Target, bacterial large ribosomal subunit protein bL17: MEHHKKFRKFGRTADYRKAFVWNLTRSLLLHGRIKTTATRAKEIRSFAEKMITRAKRDTLANRRLMLEKFDAKTVKKLFSEIAPLYKERPGGYTRILKWGNRKNDAAAVSIIELVK

Starting minibinder, 91 residues: DKEEFYEKSNQLFEEANDKVQEALDEQDYEEEEKVYEEFFDEMGELAVDAIENEGISLEDVVERLYELANKGFYMRQITEALVKQLEREFQ

Predicted starting complex, target first:
């Protein structure tokens, strides 16, 4: 028992996956479109649209909430540039376009982008 | 050995942070993912070894990882996920 070595695999969990999806969501907001797997595009869409909807109310409380997930540059762009574009739209701020499959693992690849 | 842990953890973080920045500059999201996976696995093994075999407290490891996480936003999210997993395994 005291001689136990680390034999369990220190594997990646759901927390890791969420962190990666949040990083891609930041990239979508900053660049307007990104290429990723179809599965991740759907997760990114859910996160991005919730953040855009909340950012339509530009309050200090909402800016502080966004700073928990994004850096100051991204938060500024979200409130000043992105959310105002969708003020009159109740949802549907993104779209997902099929791109094909990755060669090495055959994963379905999609482009996710902000709707004009 | 706390100093050795601090030196190795800094080295792993800085290497990953540089590679992530290069991948982001090229919009190479596959490479970005690969860097995160390698970092998470390597830093996780280092942290577990520090706690189980080197007598470094969970609190000290967590404090160090948060210090590193403040150096880069993209790496912050991945590093915080690692901290959450360590806290579950050792609390």
């Amino acid at each position: 028992m005291e001689h136990h070595k680390k034999f369990r695999k220190f594997g990646r969990t759901a927390d890791y996956r969420k962190a990666f999806v949040w990083n891609l969501t930041r990239s979508l907001l900053l660049h307007g479109r990104i290429k990723t797997t179809a599965t991740r595009a759907k997760e990114i869409r859910s996160f991005a649209e919730k953040m855009i909807t909340r950012a339509k109310r530009d309050t200090l409380a909402n800016r502080r909430l966004m700073l928990e997930k994004f850096d100051a540059k991204t938060v500024k762009k979200l409130f000043s540039e992105i959310a105002p574009l969708y003020k009159e739209r109740p949802g549907g701020y993104t779209r997902i376009l099929k791109w094909g499959n990755r060669k090495n693992d055959a994963a379905a690849v999609s482009i996710i982008e902000l709707v004009k | 050995d706390k100093e050795e842990f601090y030196e190795k953890s800094n080295q792993l973080f800085e290497e990953a942070n540089d590679k992530v920045q290069e991948a982001l500059d090229e919009q190479d999201y596959e490479e970005e993912e690969k860097v995160y996976e390698e970092f998470f696995d390597e830093m996780g093994e280092l942290a577990v070894d520090a706690i189980e075999n080197e007598g470094i407290s969970l609190e000290d490891v967590v404090e160090r990882l948060y210090e590193l996480a403040n150096k880069g936003f993209y790496m912050r999210q991945i590093t915080e996920a690692l901290v959450k997993q360590l806290e579950r395994e050792f609390q």

The site on the target combines a loop carrying R8, F10 and R12 with a helical surface presenting Y16, A19, F20, N23 and R26, along with further basic residues such as R40 and R102. The binder meets it with helices 2 and 4. Every structure and effect on binding described here comes from computation, not experiment. Each trial mutates the template, the best design so far, and only improvements are carried forward.

Problem: What does E33Q do in binder helix 2?

Solution: It underperforms the template in silico. Glutamine still rests against target F20, reaches L24 and hydrogen-bonds to T36 and the K35 backbone, but the salt bridge to target R40 is gone. Binder Y36 and Q77 also lose contacts with target N23. The new bonds apparently cannot repay these losses.

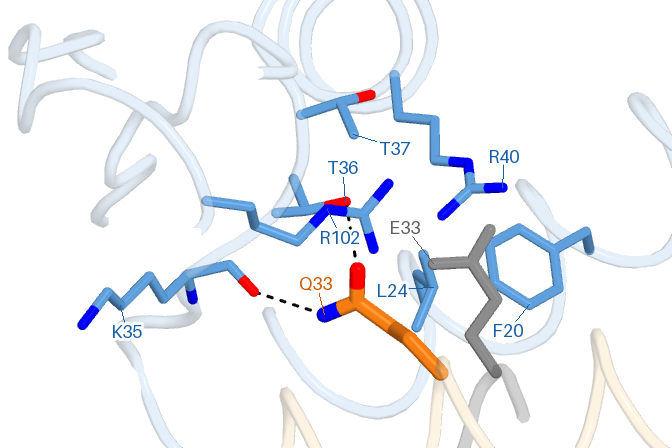
E33Q, with the old side chain gray, the new one orange, and target residues including F20, K35, T36 and R40 blue. Here and below, any dashes link polar atoms that lie close in one sampled model; a bond that most other predictions lack is treated as absent in the text.

Problem: How does A69R, in helix 3, fare?

Solution: It is predicted to be tolerated, without benefit. Neither side chain keeps up a contact with the target, which probably explains the indifference.

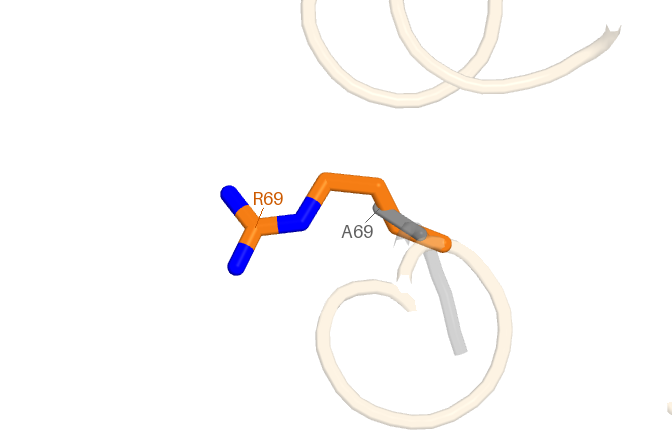
A69R, with no target residue near enough to draw.

Problem: What comes of E33R+Y36I+E37Q+I78F, across helices 2 and 4?

Solution: The set is computed to be unfavorable. Binder R33 puts a positive charge beside target R40, where a salt bridge stood, and I36 cannot make tyrosine's hydrogen bond to target N23. Binder Q37 stays against target R12, and F78 adds contact with target N23. Repulsion is a plausible cause, but no mutation is isolated.

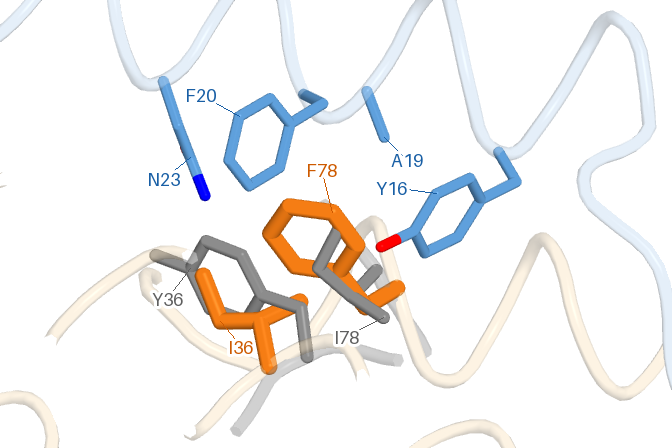
I78F and Y36I beside target Y16, A19, F20 and N23.

Problem: What is the effect of L82K in helix 4?

Solution: It is predicted to be severely damaging. Leucine lies against target F10, whereas the lysine variant cannot be placed on the target with confidence. A charge probably suits this hydrophobic contact poorly.

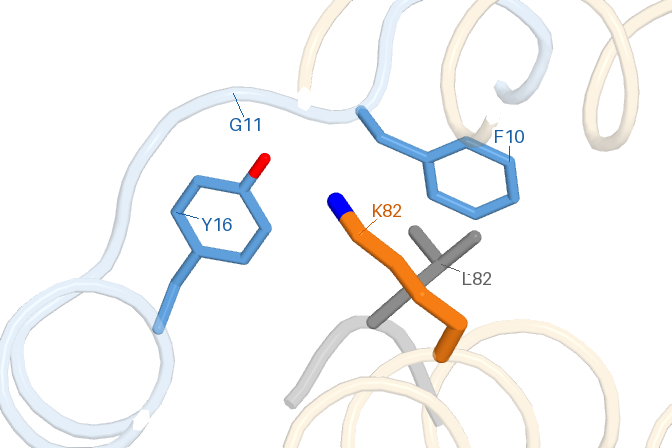
L82K near target F10, G11 and Y16.

Problem: How does Y74D, also in helix 4, compare with the template?

Solution: It is computed to be neutral and is not kept. Tyrosine leans on target R26 and hydrogen-bonds to it; aspartate forms a salt bridge instead, while the backbone bond to target N23 remains. The exchange seems about even.

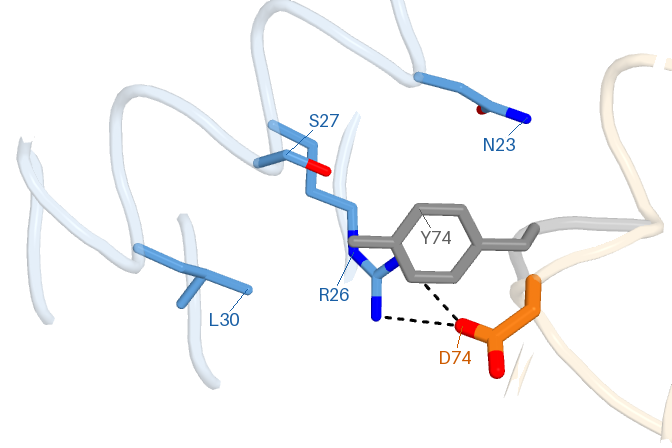
Y74D with target N23, R26 and S27.

Problem: What happens when I78V shortens a side chain in helix 4?

Solution: The variant underperforms in silico. Isoleucine spans target Y16, A19 and F20, but valine reaches only Y16, suggesting that it leaves this hydrophobic patch underfilled.

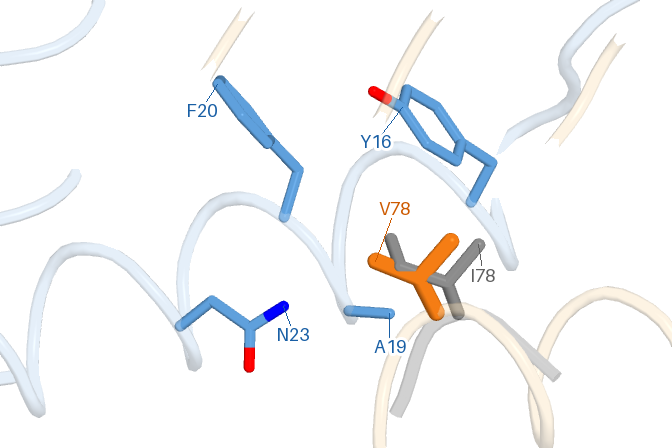
I78V facing target Y16, A19 and F20.

Problem: What follows from Q27Y+V48Y+Y74W+I78W, in a loop and helices 2 and 4?

Solution: The combination is computed to be strongly unfavorable. In the template, binder Q27 grazes target H31, V48 meets target F10, Y74 engages target R26 and I78 covers the target's Y16 patch. The variant has no reliable placement, so its contacts are unknown. Crowding by the larger rings is possible, but no single one can be blamed.

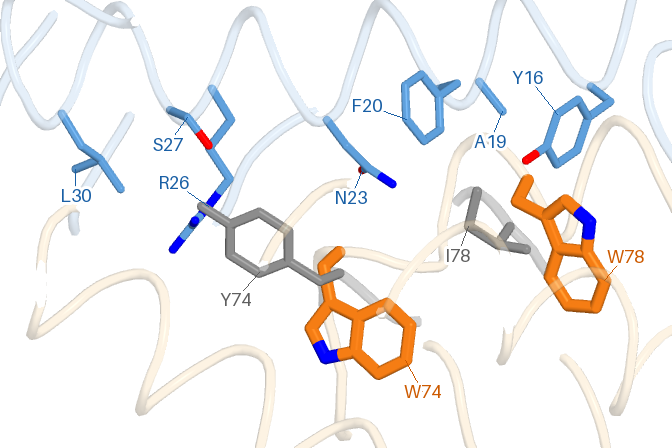
I78W and Y74W among target Y16, F20, N23 and R26.

Problem: Does R76K, in helix 4, make a difference?

Solution: It is predicted to be tolerated, and the template stands. Arginine only brushes target L67 and E68, and lysine makes no lasting contact, so little seems to be at stake.

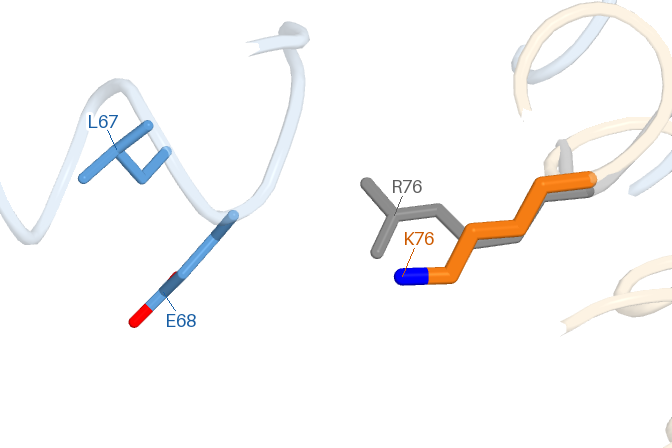
R76K near target L67 and E68.

Problem: How does E33T fare in helix 2?

Solution: It is predicted to be damaging. Threonine retains target F20 but loses the R40 salt bridge, and binder Y36 and Q77 again lose contacts with target N23. Together with E33Q, this suggests that the negative charge matters.

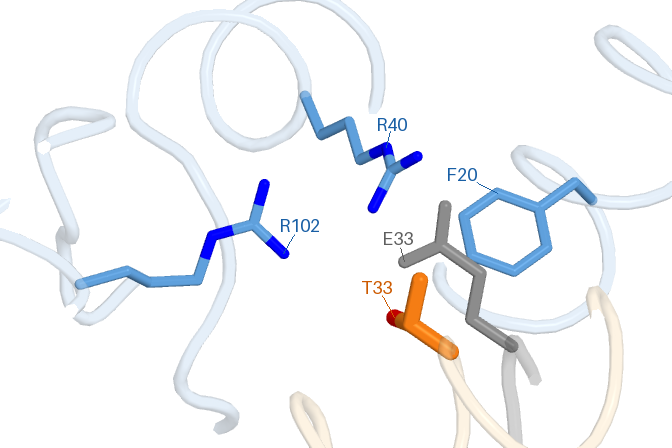
E33T with target F20, R40 and R102.

Problem: What does E30D do, early in helix 2?

Solution: It outperforms the template in silico and is carried forward. Glutamate both lies along target R102 and forms a salt bridge with it; the shorter aspartate keeps just the bridge here. These contacts do not explain the gain.

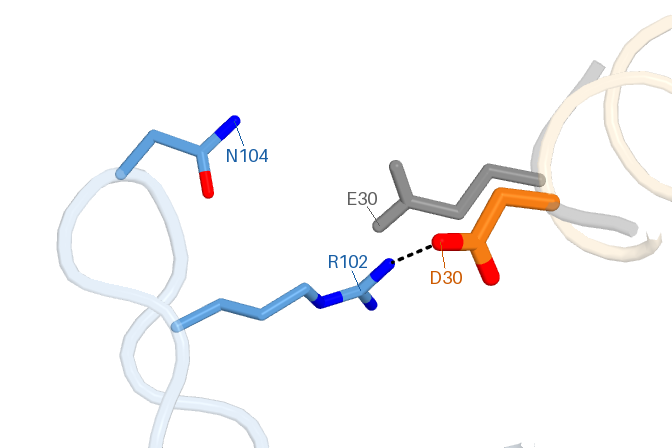
E30D beside target R102 and N104.

Problem: What is the result of Q85R in helix 4?

Solution: It is computed to be neutral and is left behind. Arginine stays against target F10 and T13 but gives up hydrogen bonds to T13 and the G11 backbone. New packing of binder A81 with target Y16, and of binder E89 with target R8, may compensate.

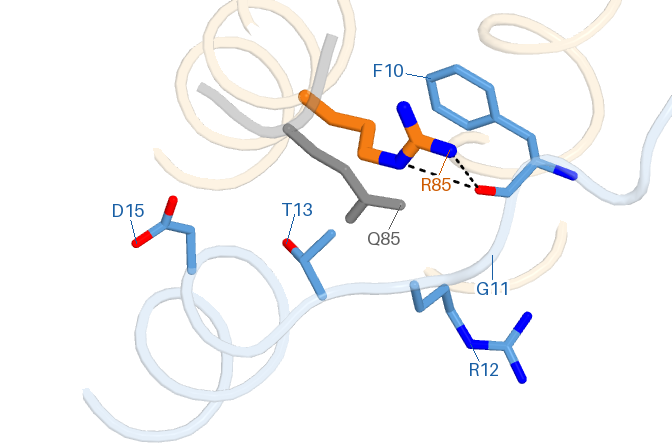
Q85R near target F10, G11 and T13.

Problem: How does the design respond to F73K in helix 4?

Solution: It underperforms in silico by a wide margin. Phenylalanine nestles among target R26, K69, F70 and D71, whereas lysine only skims R26 and D71. Elsewhere, binder Y36 loses target Y16 and shifts its hydrogen bond from target N23 to R26, while binder E32 gains polar contacts. The ring likely anchors this end of the interface.

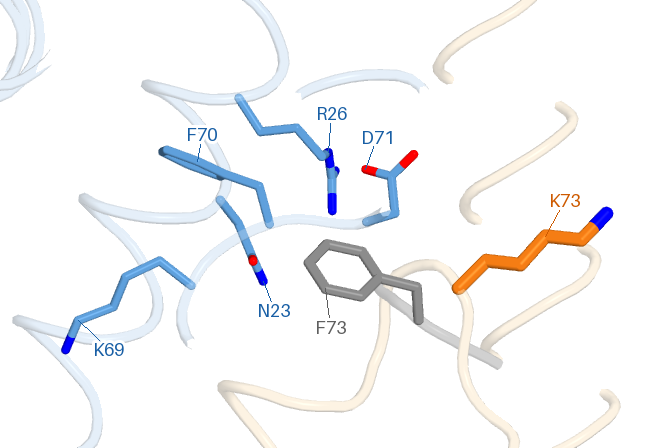
F73K among target R26, K69, F70 and D71.

Problem: What happens with F40M in helix 2?

Solution: It is predicted to be advantageous and joins the template. Methionine keeps target F10 and Y16 and touches G11 instead of R12. Binder A81 gains target Y16, and binder Q85 bonds to the target K9 backbone, although binder E37 and D41 loosen from target R12 and binder Y36 from target N23. A flexible hydrophobic chain may fit this loop better than a rigid ring.

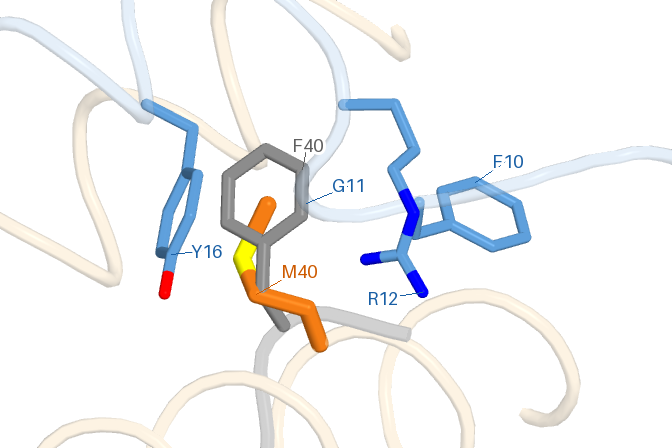
F40M with target F10, G11, R12 and Y16.

Problem: What does E32T+E37Q+Y74D+Q77L do across helices 2 and 4?

Solution: The set is computed to be favorable and becomes the template. Binder L77 trades glutamine's hydrogen bond to the target K69 backbone for packing against W22 and K69, retaining A19. Binder Q37 turns glancing contacts into a bond to the target G11 backbone and packing with Y16. Binder D74 replaces tyrosine's contacts to target N23, R26 and S27 with an R26 salt bridge, and binder T32 largely withdraws from target F20. Added nonpolar contact may help, but the credit belongs to the group; Y74D alone is neutral on an earlier template.

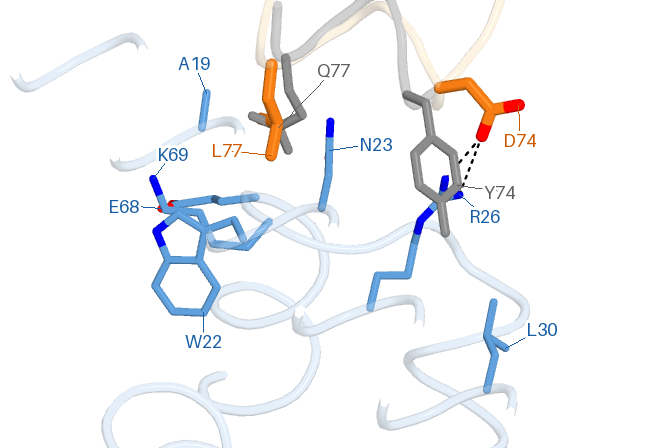
Q77L and Y74D with target A19, W22, R26 and K69.

Problem: How does Q37R, in helix 2, compare?

Solution: It matches the template in silico and is not adopted. Arginine keeps target Y16, loses the G11 backbone bond and approaches the like charge of R12. The contacts leave the lack of a penalty unexplained.

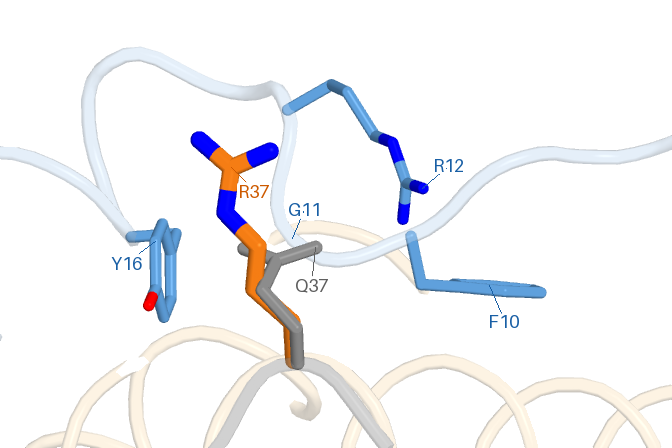
Q37R near target G11, R12 and Y16.

Problem: What is the effect of L24M in helix 1?

Solution: It is predicted to be tolerated, with no gain to keep. Leucine grazes target S27, and methionine lightly touches N23 and R26 as well. Hydrogen bonds appear from binder Y29 to target S27 and from the binder D74 backbone to target N23, yet position 24 seems peripheral.

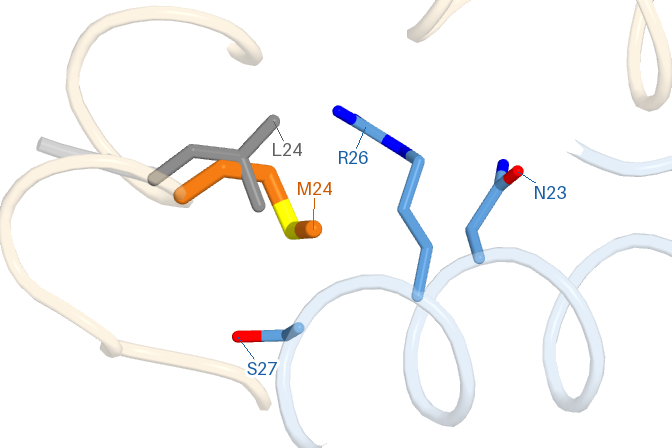
L24M beside target N23, R26 and S27.

Problem: What comes of Q37N in helix 2?

Solution: It is computed to be neutral, so glutamine stays. Asparagine hydrogen-bonds to target Y16 rather than the G11 backbone, while binder V48 leaves target F10 and binder Q85 loses its bond to target K9. Gains and losses may cancel.

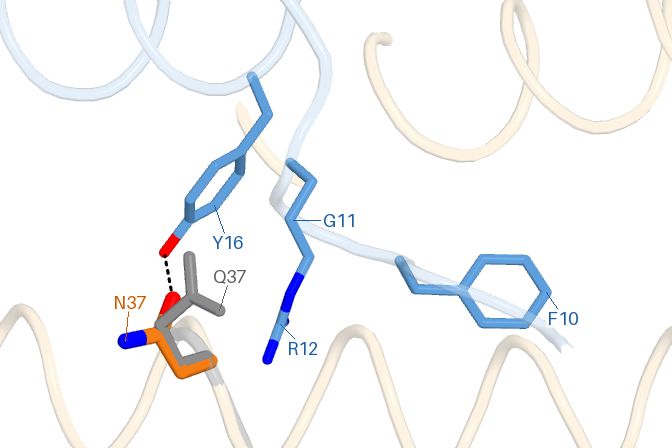
Q37N with target F10, G11, R12 and Y16.

The best design carries E30D+E32T+E37Q+F40M+Y74D+Q77L, has a confidently predicted interface and far outperforms the start in silico: DKEEFYEKSNQLFEEANDKVQEALDEQDYDETEKVYQEFMDEMGELAVDAIENEGISLEDVVERLYELANKGFDMRLITEALVKQLEREFQ

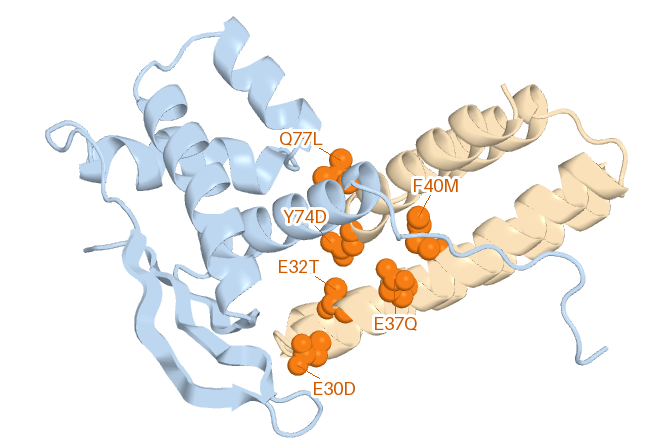
The final complex, with the target pale blue, the binder pale orange and side chains that differ from the start as orange spheres.

Against this target, the predictions favor a closely fitted hydrophobic center. On the binder, that means an aromatic ring at 73, isoleucine at 78 to span target Y16, A19 and F20, leucine at 82 against target F10, and methionine at 40 along the target's loop. Binder L77 and Q37 suit this arrangement, though they are favored as part of a group.

Around that center, the predictions favor acids facing the target's arginines: binder E33 for target R40, and binder D30 for target R102. Target R26 accepts either aspartate or tyrosine at binder position 74, and binder positions 24, 37, 69, 76 and 85 tolerate the single mutations tried. The changes to avoid are removing the acid at 33, placing lysine at 73 or 82, shrinking 78, and adding several bulky rings to the interface at once.